Mutations in a minibinder against the archaeal protein Alba

The binder covered a largely helical surface of Alba, an archaeal DNA/RNA-binding protein, where nonpolar side chains lie beside polar residues and lysines. All structures and binding effects were model predictions, and experiments might show something different.

Target sequence: MPNNPDNAILIGSKPLMSYVLAVVTQLGNGKKEILIKARGNAISKAVDVAELLKNKFAPGTTIADIKTATEQMKSHDGRDVGVSTIAILIKKPA

Starting binder, 82 residues: PSIEDLTPEERKEFEELIERFPELYEEVREKAKKSGMSEEFFEYIMFAMVDFMKEKGMSKEEKEEELEIGLEHFKEQLEKAQ

In silico complex, binder last:
């Protein structure tokens, strides 16, 4: 699978619309594939972004792939903890 | 996608809302154009934003406030892309 980190958008604490607008900006610049990535509590927002693109902001795009994983991260007290992650691949139509 | 699918009432509401922030709207429009975004796609994004606010049941005052915030966010994203 091609890895294109310049096309990846990491979902964080900003408002939902900020991430939606970030993705549509990349699509408007001619990008054909965008990777939406999130960890832990941000995963539901990543799904919301993908669904808003498909259903409203960029009709015709598809959710081409969804991958989940566990990443090891440091907790507040220094212990390793497993955190769920998601990567959602958005594609323009062929 | 096209704003030609709007009813006359939807088109009027959209036009009235963007007229509340004419300088900001024009600045964002020009930045989108410089980033390579087609005028048609830019207008569709703006319509989709207003339609989303309508689906959320926002009052006129809430829609104006959210539109200003949305335009500022859009500007920030377009600046990052350049």

Initially, binder helix 3 lay against target M17, L21, V24, G28 and the stretch from L52 to P59, while helix 4 met target S18, L21 and A22. Each candidate was made from and compared with the parent, the best design up to that point.

1. The F74→V variant's predicted affinity fell below the parent's. In binder helix 4, valine kept the phenylalanine's contact with target L21 and added T25, but its smaller side chain probably covered the leucine less fully.

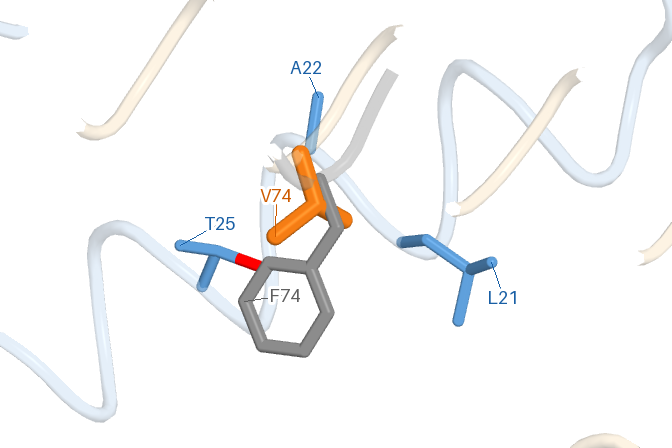
F74→V beside target L21, A22 and T25, with the old binder laid onto the new pose (old side chain gray, new orange, target residues blue). The close-ups each come from a single predicted structure, whose polar contacts are dashed; a bond that most other predictions lack is treated as absent in the text.

2. Following A81→L, predicted binding was enhanced. Near the end of helix 4, alanine had only grazed target T25, Q26 and N29, whereas leucine rested against T25 and N29. The added nonpolar bulk apparently outweighed a lost hydrogen bond from binder S35 to target N29. This candidate became the parent.

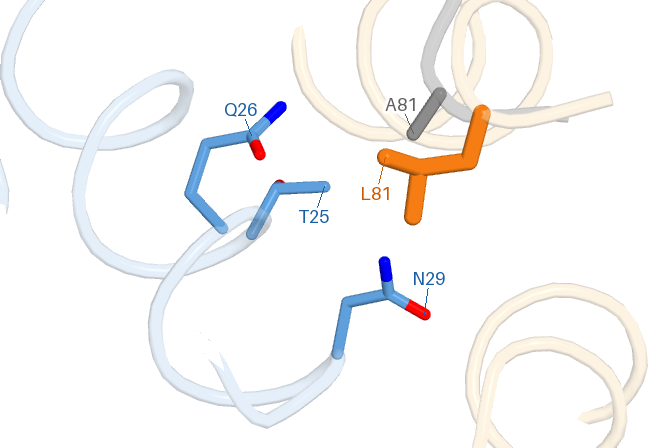
A81→L beside target T25, Q26 and N29.

3. Carrying F74→E, the binder was predicted to be much weaker than the parent. Glutamate hydrogen-bonded to target T25 but gave up L21, suggesting that a polar bond was a poor substitute for nonpolar contact here.

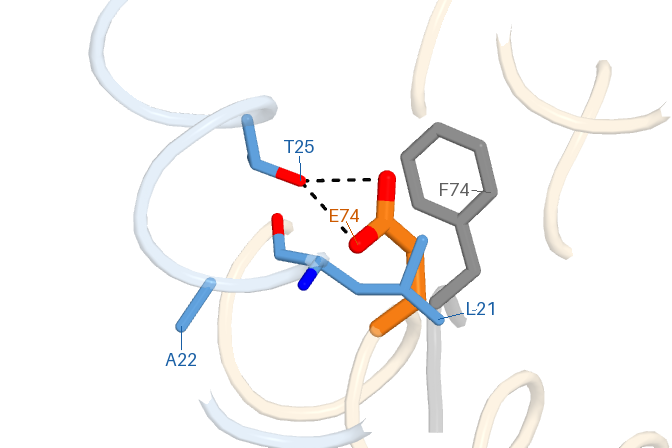
F74→E beside target L21, A22 and T25.

4. Q77→F with K80→I was expected to come out far behind the parent. In helix 4, Q77 had touched target A22 and T25, and K80 had sat near the like-charged target K14. The candidate could not be placed reliably on the target, and neither mutation could be singled out as the cause.

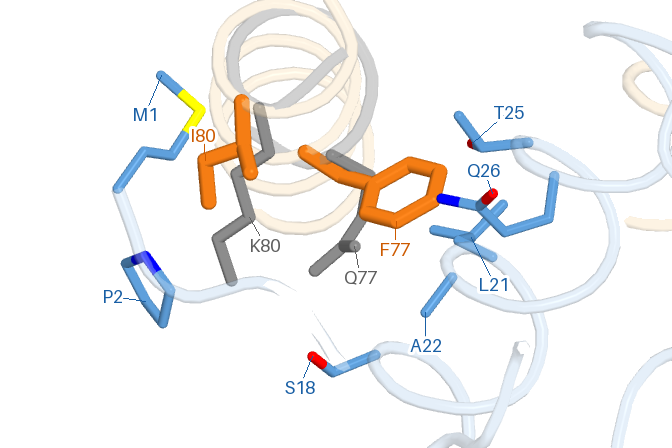
Q77→F and K80→I near target S18, L21, A22 and T25, with the variant laid onto the earlier design's pose.

5. Per the model, A48→P severely impaired recognition of the target. The alanine had fitted against target K56 and F57, and the variant had no dependable binding arrangement. Proline lacks a backbone amide hydrogen and probably disrupted helix 3.

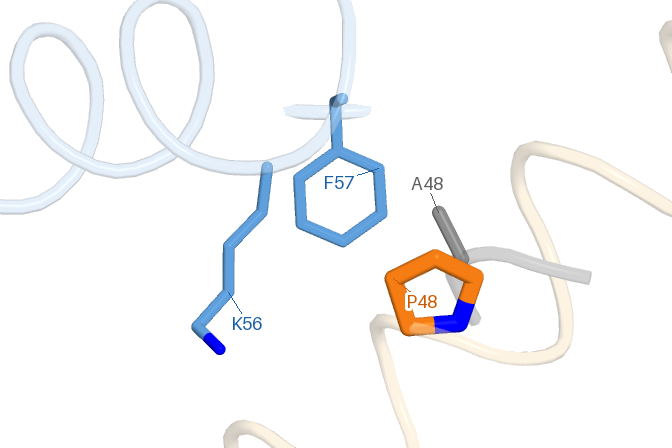
A48→P beside target K56 and F57.

6. With F41→L and F52→V, both in helix 3, predicted association was strongly disfavored relative to the parent. Binder F41 had covered target V24, L27 and G28, but leucine made no lasting contact. Valine at binder position 52 kept target M17, K56 and F57 but lost target L52. Both smaller side chains plausibly contributed, in unknown shares.

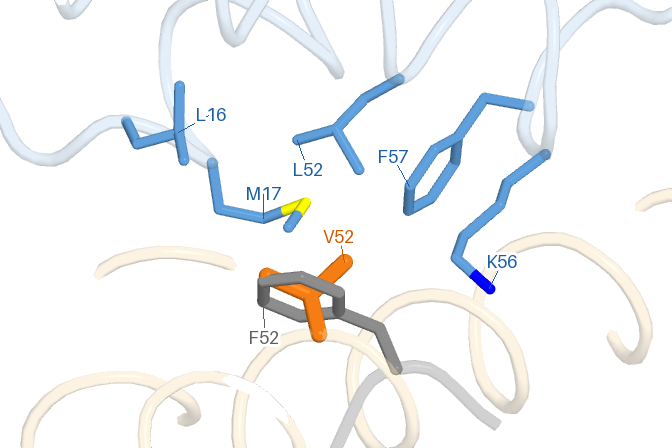
F52→V beside target M17, L52, K56 and F57.

7. F74→V, now on the parent containing L81, gave a predicted affinity far below that parent's. Valine still touched target L21, while binder Y44 lost target P59 and binder A48 lost target K56. The smaller side chain may have altered how helix 3 was seated.

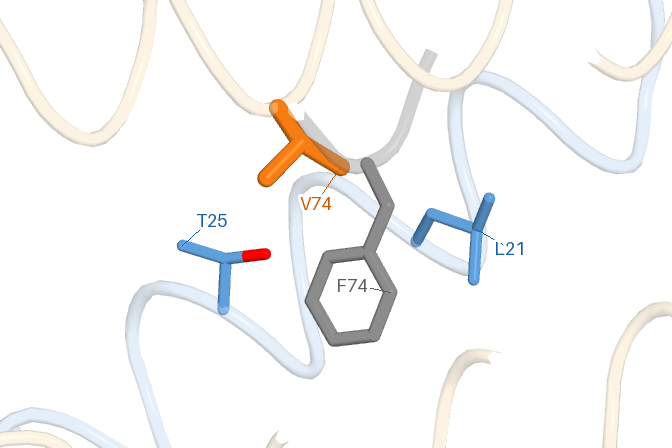
F74→V beside target L21 and T25.

8. Following F52→P and L81→A, modelled binding was sharply reduced, and the binder's placement became uncertain. Binder F52 had contacted target M17, L52, K56 and F57, and binder L81 had met target T25 and N29. The reversal at position 81 removed an earlier gain, and proline probably distorted helix 3 as well.

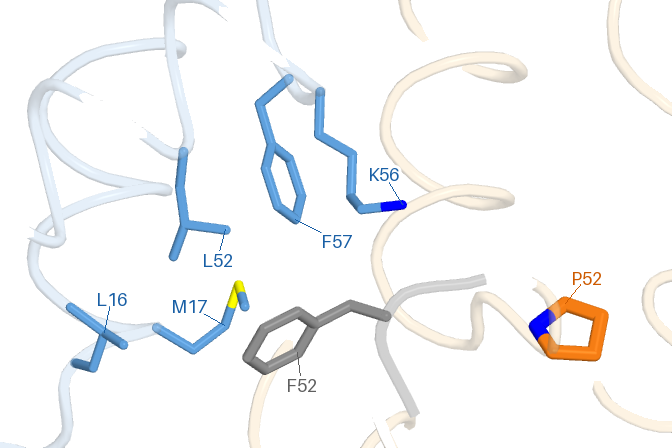
F52→P near target M17, L52, K56 and F57, with the variant laid onto the earlier design's pose.

9. Carrying F52→E alone, the binder was predicted to be weaker than the parent. Glutamate formed a salt bridge with target K56 but abandoned target M17, L52 and F57. Charge pairing apparently could not repay the loss of a ring in this nonpolar patch.

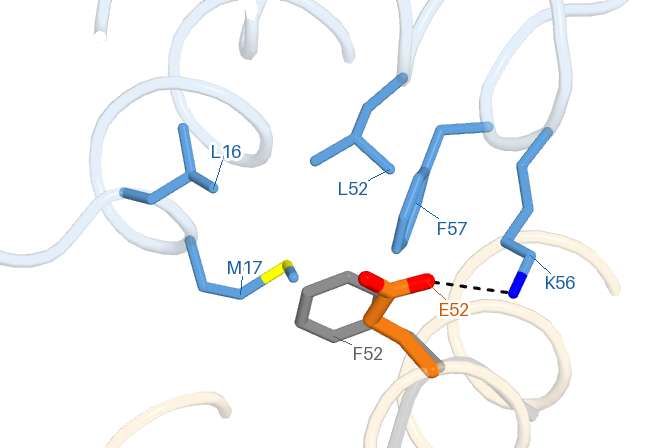
F52→E beside target M17, L52, K56 and F57.

10. E79→F was expected to finish far behind the parent. Neither side chain at this helix 4 position touched the target consistently, and the only change was a new contact between binder M49 and target M17. The contacts did not explain the result.

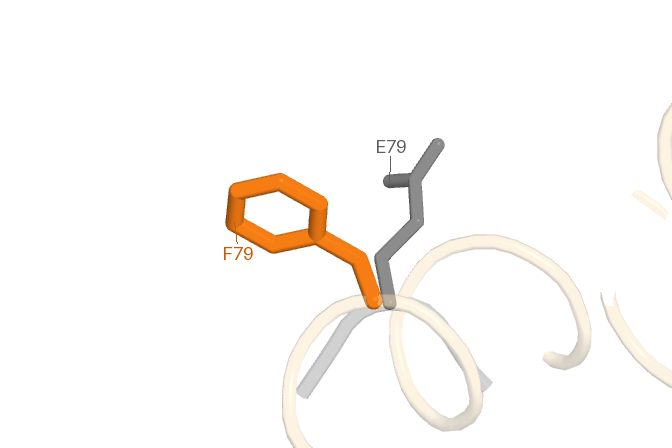
E79→F, with no target residue close enough to be drawn.

11. In the model, L78→Q greatly impaired recognition. The helix 4 leucine had rested on target T25, which glutamine scarcely reached. The binder shifted, losing contacts from its M37 and F41 to target G28 and from its Y44 to target P59, while gaining others. Leucine may have helped hold the binder in position.

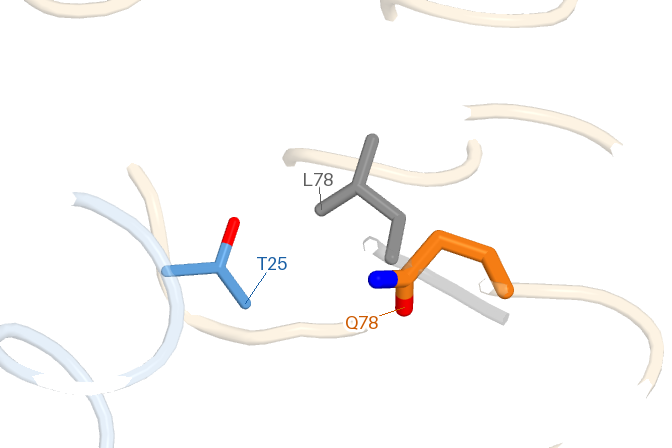
L78→Q beside target T25, with the old binder laid onto the new pose.

12. With H73→L and Q77→E, both in helix 4, predicted association was favored over the parent. Leucine kept the histidine's contact with target S18, and glutamate retained target A22 and T25 while adding L21. Slightly broader coverage of the target helix may have helped, although neither mutation was tried alone. Both were carried forward.

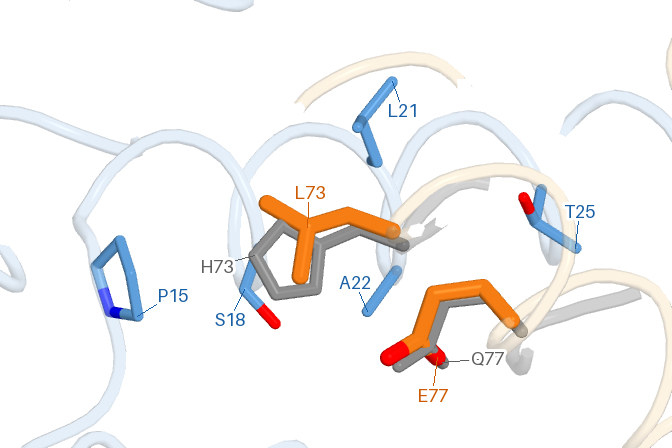
Q77→E and H73→L beside target P15, S18, L21, A22 and T25.

13. For F52→R with E77→Y, predicted affinity sank far below the parent's. Binder F52 had met target M17, L52 and K56, and binder E77 had met target L21, A22 and T25. No trustworthy complex emerged. Arginine may have been repelled by target K56, and tyrosine may have been too bulky, but their effects were not separated.

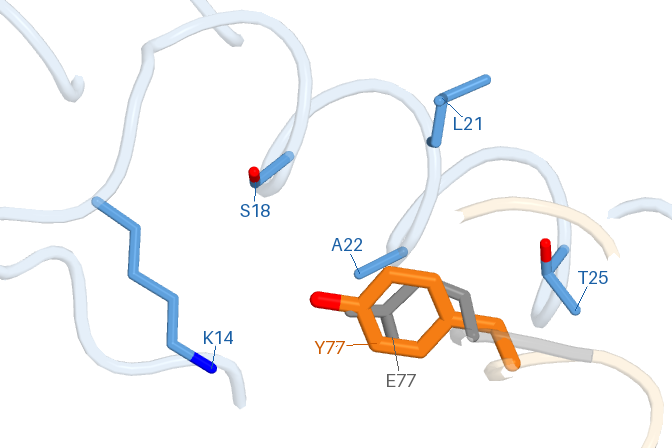
E77→Y near target S18, L21, A22 and T25.

14. Following F74→Q, computed binding was greatly reduced. Glutamine stayed against target L21 and hydrogen-bonded to T25, while the backbone hydrogen bond between binder M37 and target G28 was lost. Together with valine and glutamate, this suggested that the position needed a large nonpolar side chain.

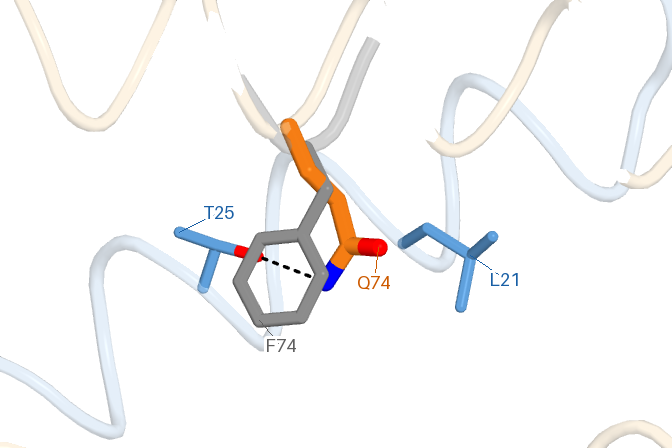
F74→Q beside target L21 and T25, with the old binder laid onto the new pose.

15. Carrying P1→K, the binder was predicted to be about as strong as the parent. The N-terminal proline had touched target P59, whereas lysine found no stable partner, so that peripheral contact seemed dispensable. The parent was retained.

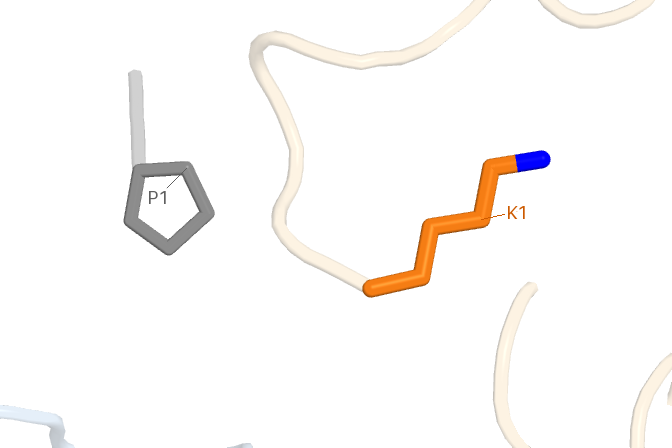
P1→K, with the old binder laid onto the new pose and no target residue close enough to be drawn.

16. G70→D was expected to come out ahead of the parent. Glycine in helix 4 had only brushed target L21, whereas aspartate lay against target M17. No new salt bridge appeared, so the gain may have come from added surface contact or a less flexible helix. The mutation was kept.

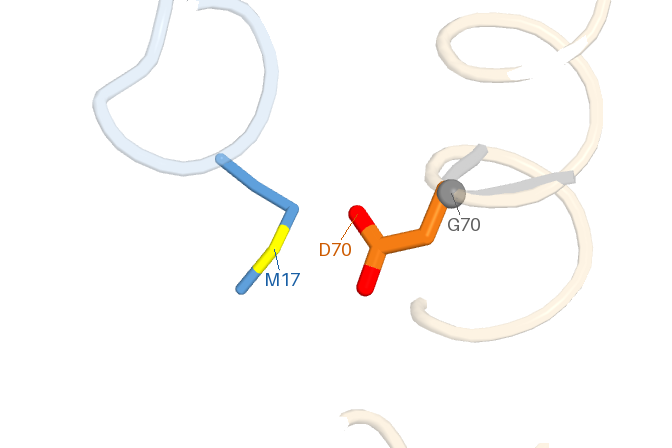
G70→D beside target M17.

The best design overall was candidate 16, combining G70→D, H73→L, Q77→E and A81→L. Its interface was modelled with confidence, and its predicted binding was far better than that of the starting binder.

Final binder: PSIEDLTPEERKEFEELIERFPELYEEVREKAKKSGMSEEFFEYIMFAMVDFMKEKGMSKEEKEEELEIDLELFKEELEKLQ

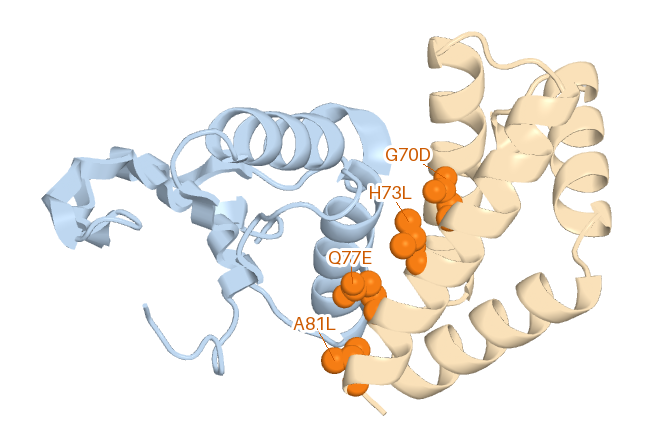
The whole final complex, with the target pale blue, the binder pale orange and the side chains that differ from the start as orange spheres.

The predictions favored a mainly nonpolar interface carried by binder helices 3 and 4. Phenylalanine was preferred at binder position 74, against target L21, and at binder position 52, against target M17, L52, K56 and F57. Binder F41 over target V24, L27 and G28 probably mattered too, though it was never changed alone. Leucines at binder positions 78 and 81 suited target T25, and alanine at binder position 48 fitted against target K56 and F57. Acidic side chains were accommodated around this core: binder D51 and E55, never varied, paired with target K56, while binder D70 and the L73/E77 pair accompanied predicted gains.

The predictions argued against proline in helix 3, against shrinking the interface phenylalanines, and against trading nonpolar contact at binder positions 52, 74 or 78 for polar groups, even where a hydrogen bond or salt bridge resulted. Added aromatic bulk was also disfavored at binder position 79 and, in double mutants only, at position 77.